The starting design is a 115-residue nanobody, modelled against a DUF433 domain-containing protein from Nostocales.

Target sequence: MEPQLIQSSPEILSGTPVFYGTRVPVQTLIDYLKAGESASHTLRERLDDFLEDFPTVSRVQATAFLESLCCKNKYRS

Starting nanobody: QVQLQESGGGLVQAGGSLRLSCAVSGITISSGPNYWYRQAPGKQRELVAIIPRKGGTIYADSAKGRFTISRDNTKNTVYLQMDNLKPEDTAVYYCNAFEGDDMYWGQGTQVTVSS

A model of the two together, with the target as the first chain:
């Protein structure tokens, strides 16, 4: 687990992983990024939409989480 | 105290239309983003549409051009207009909203699209 980026606790949304220090699920960011995957959208535009909706989540925190997913194991095929 | 109650689901023929409603009490729907999700049997829940707090709309690729999310702030209600329905749209549809960081879900309404 990534206690500095993500927090899971039974008292927070029944243990749903959230951004540390918030009640915002990490899955919500993933959902914004997956929405509108057409050629007319960029991942940056979706990230900006998310951060505007959830100002308690910092850009650094969100990008670090995404980097951890993308590079969960850099050498894994 | 916060309640999201979906309605408007049912059985519809392929090519048909339905309008789902999510009546919200205990929070003001415009105080945060509003969402529709769906979950088909044996599948993970997936996003269908978002209204960001600032307005506008965002759609999953599966919904673009066929579904429209909207809200009526005077009725504190979020809608999903679903047109040109396909059997693949069969699922339980859930309304989801935030007030600040507090997330709320509805109970879901079944939509079944027959061929």
């Amino acid at each position: 687990m990534e206690p500095q980026l993500i927090q899971s606790s039974p008292e927070i949304l029944s243990g749903t992983p959230v951004f540390y220090g918030t009640r915002v699920p990490v899955q919500t960011l993933i959902d914004y990024l997956k929405a509108g995957e057409s050629a007319s959208h960029t991942l940056r535009e979706r990230l900006d939409d998310f951060l505007e909706d959830f100002p308690t989540v910092s850009r650094v925190q969100a990008t670090a989480f995404l980097e951890s997913l993308c590079c969960k194991n850099k050498y894994r095929s | 105290q916060v309640q999201l109650q979906e309605s408007g689901g049912g059985l519809v023929q392929a090519g048909g239309s339905l309008r789902l409603s999510c009546a919200v009490s205990g929070i003001t729907i415009s105080s945060g983003p509003n969402y529709w999700y769906r979950q088909a049997p044996g599948k993970q829940r997936e996003l269908v549409a978002i209204i960001p707090r600032k307005g506008g709309t965002i759609y999953a690729d599966s919904a673009k051009g066929r579904f429209t999310i909207s809200r009526d702030n005077t009725k504190n209600t979020v809608y999903l207009q679903m047109d040109n329905l396909k059997p693949e749209d069969t699922a339980v549809y859930y309304c989801n909203a935030f007030e600040g960081d507090d997330m709320y879900w509805g109970q879901g309404t079944q939509v079944t699209v027959s061929s």

Residues are numbered sequentially along each chain, not by an antibody scheme. The binder's Y35 and I50 meet target Y32, while its framework residues Y37 and L47 meet target D31 on the same helix. CDR2 runs past target A35 and G36 and faces an acidic helical patch of D49, E52 and D53. Binder P33 rests against target D53 and F54, and CDR3 reaches the target loops bearing R23, P25 and T56.

All structures and outcomes here are computed, and none comes from a binding experiment. Each mutant is made from, and compared with, the best design so far, called the incumbent.

## P52K and G56R

What happens when CDR2 gains positive charge through P52K and G56R?

Result: The pair is predicted to improve binding, and this mutant becomes the incumbent. Binder P52 only grazes target D53, and G56 has no lasting contact. K52 forms salt bridges with target D49, E52 and D53 and hydrogen-bonds to the D49 backbone, while R56 also pairs with D49. Matching the acidic patch probably outweighs the loss of a backbone hydrogen bond from binder R53, though neither swap can be credited alone.

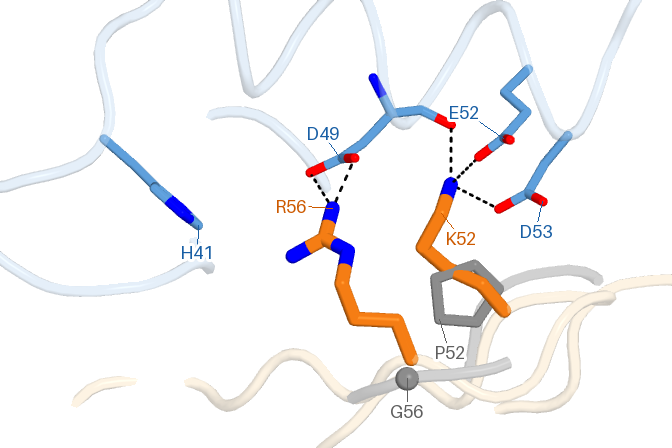
P52K and G56R are shown with old side chains in gray, new ones in orange, and target H41, D49, E52 and D53 in blue. Dashes in these pictures mark polar contacts in a single prediction; only those that persist from model to model count as bonds in the text.

## K52N

How does a neutral amide fare in CDR2, with K52N?

Result: This swap is predicted to impair binding, so K52 stays. The shorter asparagine merely brushes target D49 and D53, giving up the lysine's salt bridges and its hydrogen bond to the target backbone. Charge and reach appear to matter here.

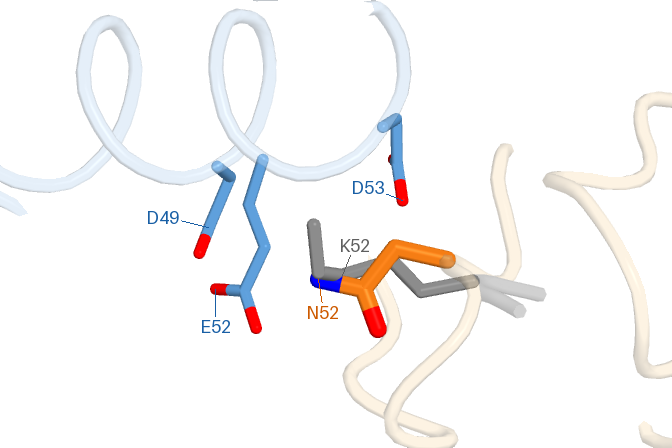
K52N is shown beside target D49, E52 and D53.

## M103F

What does an aromatic ring in CDR3 do, with M103F?

Result: Predicted binding is essentially unchanged, and the incumbent keeps M103. Methionine lies against target L13 and P25, phenylalanine against P25 and F54. Elsewhere, the gains include a salt bridge from binder R56 to target E37, while the losses include binder F98's contact with target P25. These changes seem to cancel out.

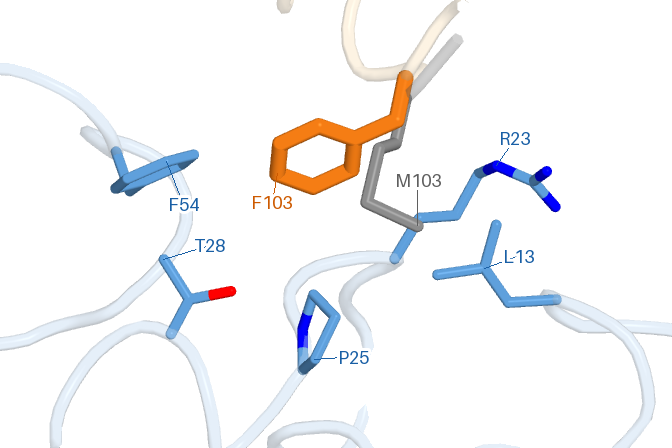
M103F is shown with target L13, R23, P25, T28 and F54.

## I50T

What follows when I50T puts a smaller, polar residue in CDR2?

Result: The swap is predicted to destabilize the complex and is dropped. Isoleucine sits against target Y32, which threonine hardly reaches. The tyrosine's ring probably favors the larger nonpolar partner.

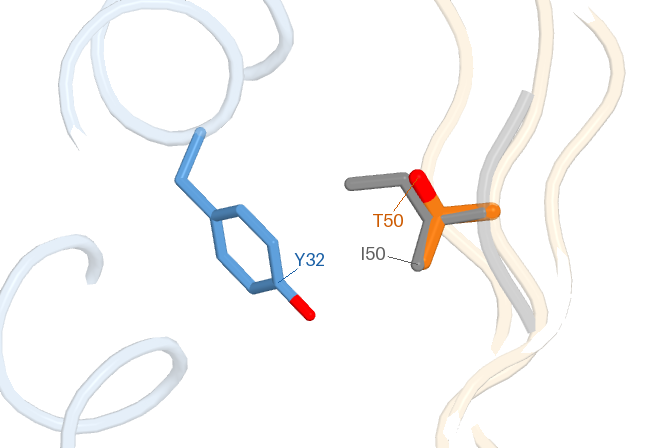
I50T is shown next to target Y32.

## Y35K

How does the complex respond to Y35K in CDR1?

Result: Lysine is predicted to diminish binding, so Y35 remains. The binder's tyrosine both presses against target Y32 and hydrogen-bonds to it, whereas lysine only skims target T28. Binder F98 also loses touch with target P25. A flexible charged chain seems a poor substitute for the ring and its hydroxyl.

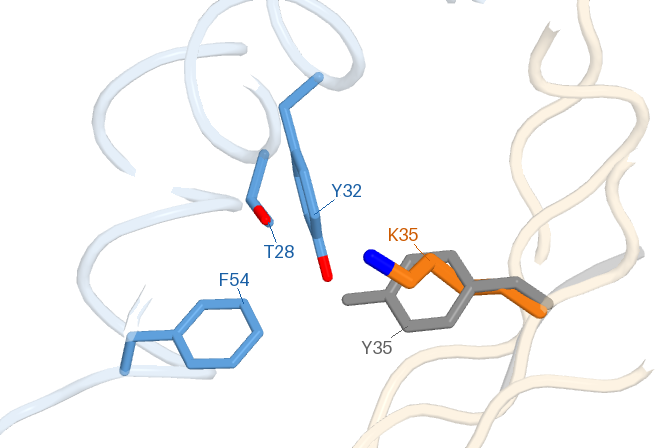
Y35K is shown with target T28, Y32 and F54.

## Y35E

What about a negative charge at that position, with Y35E?

Result: The mutant is predicted to impair binding and is set aside. The contacts with target Y32 vanish, and the glutamate lies near target D31, where repulsion is likely. Binder K52 loses its bridge to target E52, and binder F98 its contact with target P25. Since both charges fare poorly, losing the tyrosine is the likeliest shared cause.

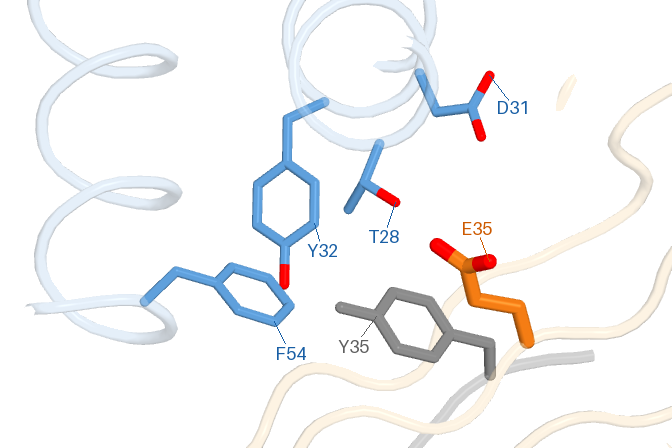
Y35E is shown with target T28, D31, Y32 and F54.

## K52R and D102V

What comes of combining K52R in CDR2 with D102V in CDR3?

Result: Together they are predicted to destabilize the complex, and neither is kept. Arginine preserves the salt bridges to target D49, E52 and D53 but fits less closely against D53. Valine gives up D102's salt bridge with target R23 and finds no replacement, and binder P33 parts from target F54. The missing bridge is a plausible cause, although the arginine may contribute.

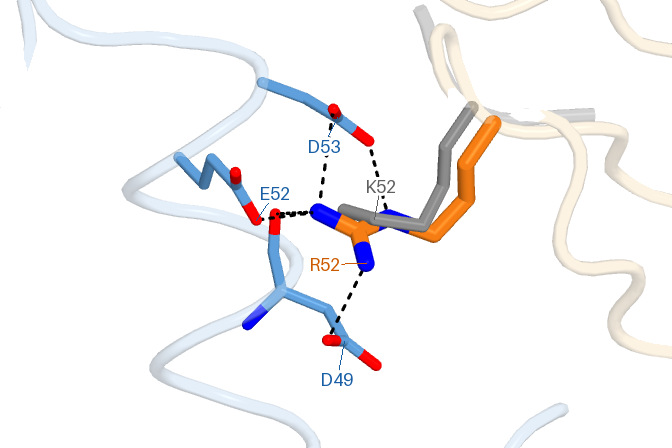
K52R is shown facing target D49, E52 and D53.

## I58K

What is the effect of another lysine in CDR2, through I58K?

Result: It is predicted to diminish binding sharply, and the incumbent stands. Isoleucine contacts target A35 and D49. Lysine lies along target Y32, A35 and E37 and forms a salt bridge with D49, but binder K52 loses its own bridge to D49, and binder Y35 its hydrogen bond to Y32. Despite some gains elsewhere, the added charge appears to compete with established interactions.

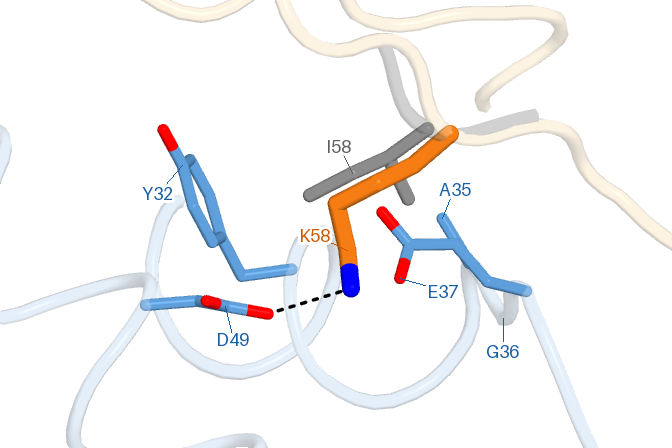
I58K is shown among target Y32, A35, G36, E37 and D49.

## P33E and I50P

How does the binder fare with P33E in CDR1 and I50P in CDR2?

Result: This pair is predicted to destabilize the complex severely and is discarded. In the incumbent, P33 touches target D53 and F54, and I50 touches target Y32. The mutant cannot be placed reliably on the target, so its contacts are unknown. Glutamate might repel target D53, and proline might distort the binder's strand, but both ideas are conjecture.

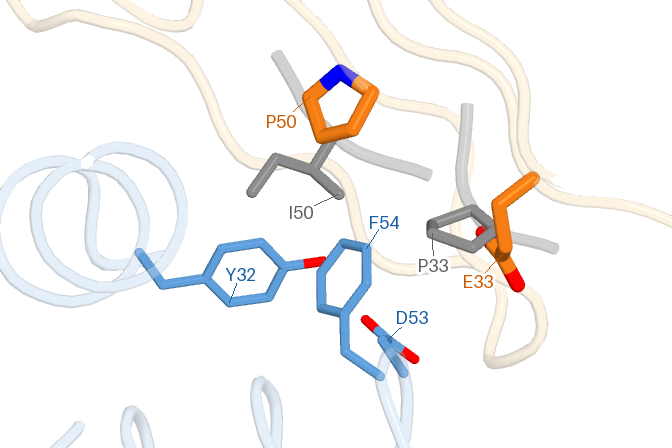
P33E and I50P are shown with target Y32, D53 and F54.

## I58L

Does moving a side-chain branch in CDR2 matter, as in I58L?

Result: The swap is predicted to boost binding, giving a new incumbent. Leucine keeps the contact with target D49 and trades A35 for Y32, G36 and E37. Binder R56 gains a salt bridge to target E37, and framework K64 settles against target G36, though near the like charge of target R46. Leucine's shape seems to suit this spot while leaving the existing salt bridges intact.

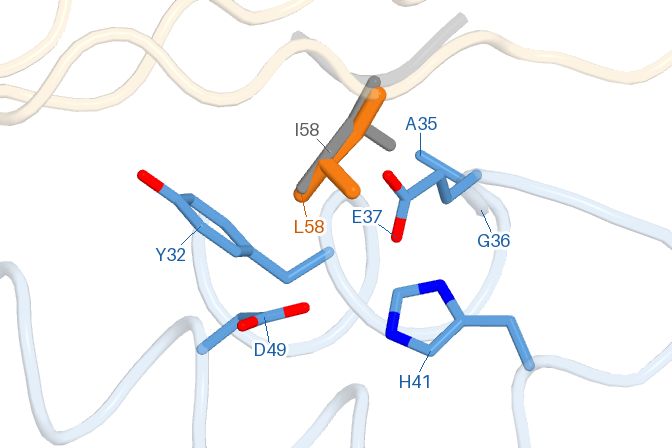
I58L is shown with target Y32, A35, G36, E37, H41 and D49.

## F98A and M103Q

What happens when F98A and M103Q make CDR3 less hydrophobic?

Result: The two swaps are predicted to stabilize the complex, and both are carried forward. Alanine retains F98's contact with target F54 but not P25. Glutamine exchanges methionine's contacts with target L13 and P25 for a hydrogen bond to T28. Binder D101 gains a hydrogen bond to the backbone of target R23, while binder P33 and L58 lose target F54 and Y32, respectively. The polar gains may outweigh the lost packing, but each swap's share is unknown.

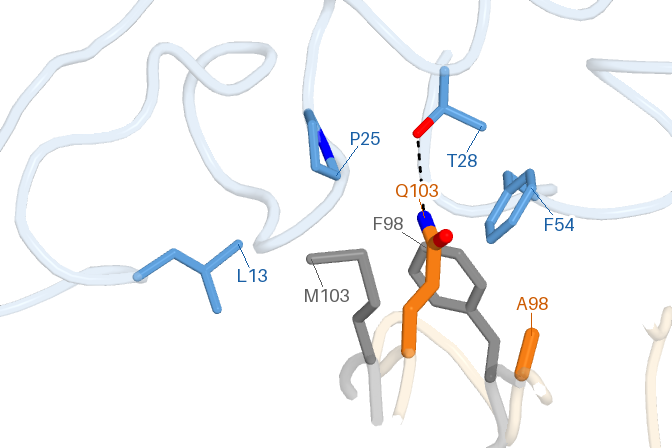
F98A and M103Q are shown with target L13, P25, T28 and F54.

## Y59W

What does a larger ring in CDR2 bring, with Y59W?

Result: Tryptophan is predicted to impair binding, so Y59 is retained. Either residue makes the same backbone-to-backbone hydrogen bond with target G36. Binder K64 loses its contact with G36, but also escapes the like charge of target R46. The contacts do not clearly explain this outcome.

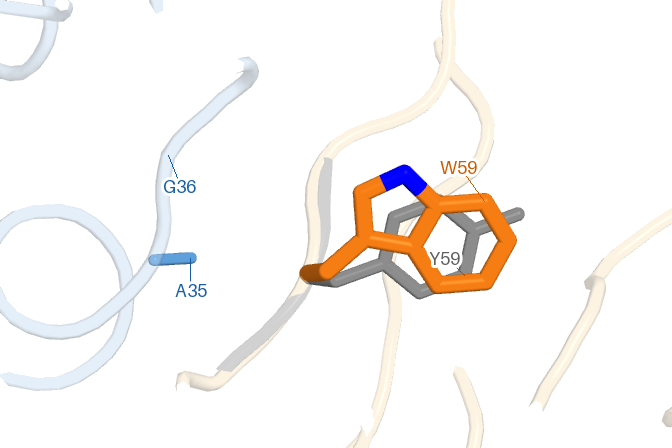
Y59W is shown beside target A35 and G36.

## Y59L and D101A

How do Y59L in CDR2 and D101A in CDR3 act together?

Result: They are predicted to diminish binding greatly, and neither is adopted. Leucine keeps the backbone bond to target G36. Binder D101 nestles among target R23, V24 and T56, hydrogen-bonding to T56 and the R23 backbone, whereas alanine simply touches R23. Binder A98 and Q103 also lose their holds on target F54 and T28. This suggests that D101 anchors CDR3, although Y59L may share the blame.

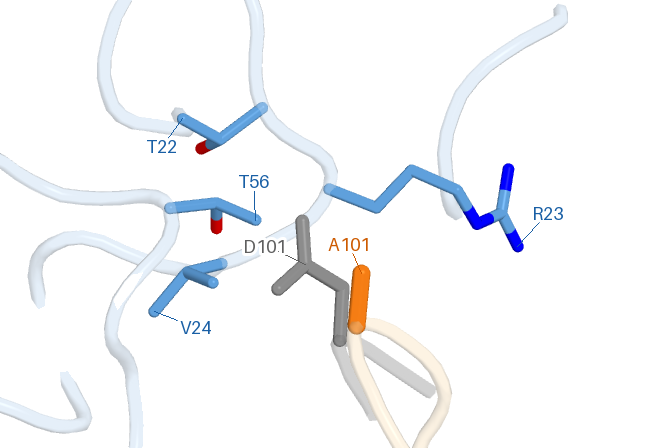
D101A is shown with target T22, R23, V24 and T56.

## R56G and L58I

What if R56G and L58I return two CDR2 positions to their starting residues?

Result: The reversal is predicted to destabilize the complex, so R56 and L58 stay. Glycine forfeits the salt bridges to target E37 and D49. Isoleucine keeps target D49 but meets Y32, A35 and R46 in place of G36 and E37. Binder R53 regains hydrogen bonds to the acidic patch, while binder K52 loses much of its grip there. The CDR2 residues appear to work as a group, and the cost cannot be assigned to R56G alone.

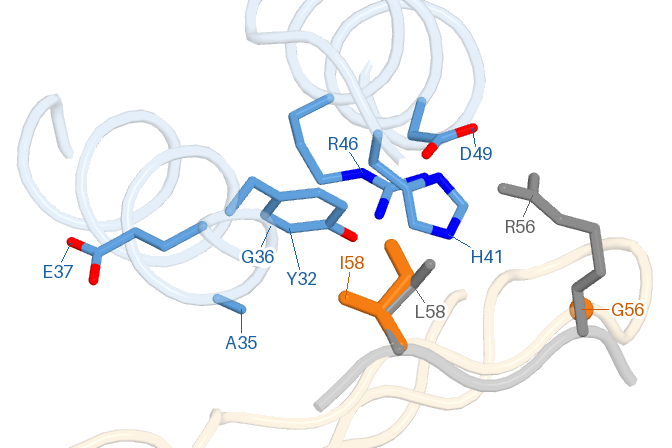
R56G and L58I are shown with target Y32, A35, G36, E37, R46 and D49.

## Y59N and D101N

What do asparagines do in CDR2 and CDR3, with Y59N and D101N?

Result: The combination is predicted to impair binding heavily, leaving the incumbent in place. The backbone bond to target G36 survives. N101 still hydrogen-bonds to target T56, but loses V24 and the bond to the R23 backbone. Binder K64 and A98 part from target G36 and F54, while binder D61 gains links to target K34 and R46. Aspartate's charge may matter near target R23, but so may the missing tyrosine.

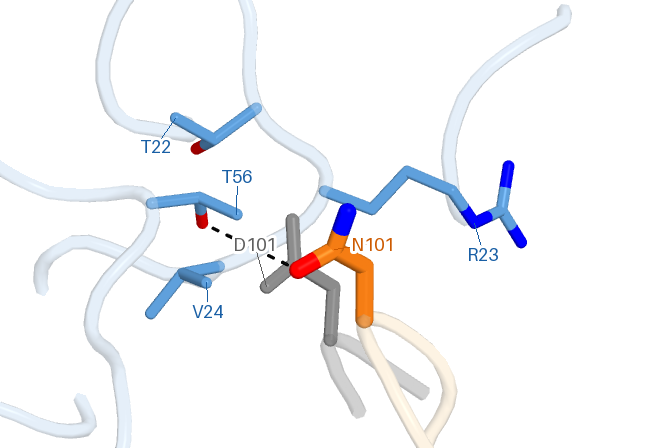
D101N is shown with target T22, R23, V24 and T56.

## P33H

How does the complex take to histidine in CDR1, with P33H?

Result: This swap is predicted to destabilize the complex strongly and is not kept. Histidine touches target D53, as proline does. Farther away, binder Y37 no longer rests against target D31, and binder D101 loses its hydrogen bond to the backbone of target R23. The local contact explains little, though compact, rigid proline may help set how the whole binder sits.

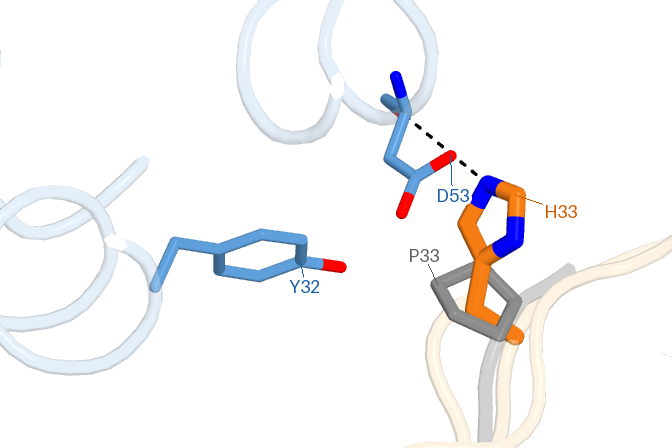
P33H is shown with target Y32 and D53.

## The final design

The best design overall carries P52K, G56R, I58L, F98A and M103Q. Together these swaps are predicted to improve binding greatly over the start, and the interface is modelled with confidence.

Final nanobody: QVQLQESGGGLVQAGGSLRLSCAVSGITISSGPNYWYRQAPGKQRELVAIIKRKGRTLYADSAKGRFTISRDNTKNTVYLQMDNLKPEDTAVYYCNAAEGDDQYWGQGTQVTVSS

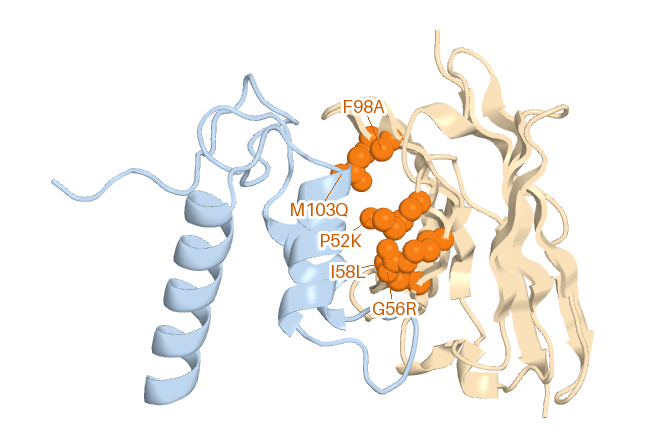
The whole final complex is shown with the target in pale blue, the binder in pale orange, and side chains that differ from the start as orange spheres.

## What does this target want from a binder?

The predictions favor positive charge facing the target's E37, D49, E52 and D53, supplied by binder K52 and R56, with an uncharged leucine beside them at 58. Target Y32 is best served by tyrosine at binder position 35 and nonpolar isoleucine at 50, while framework Y37 and L47 cover target D31. Proline at binder position 33 and tyrosine at 59 are also preferred, for less evident reasons.

In CDR3, the predictions favor keeping D101 and D102 near target R23, along with a small residue at 98 and a hydrogen-bonding one at 103, although all of this evidence comes from paired swaps.

They argue against a charge of either sign at binder position 35, a small polar residue at 50 or 52, histidine at 33 and tryptophan at 59. They also disfavor lysine at 58: even beside an acidic patch, a new salt bridge may cost more than it brings if it displaces interactions already in place.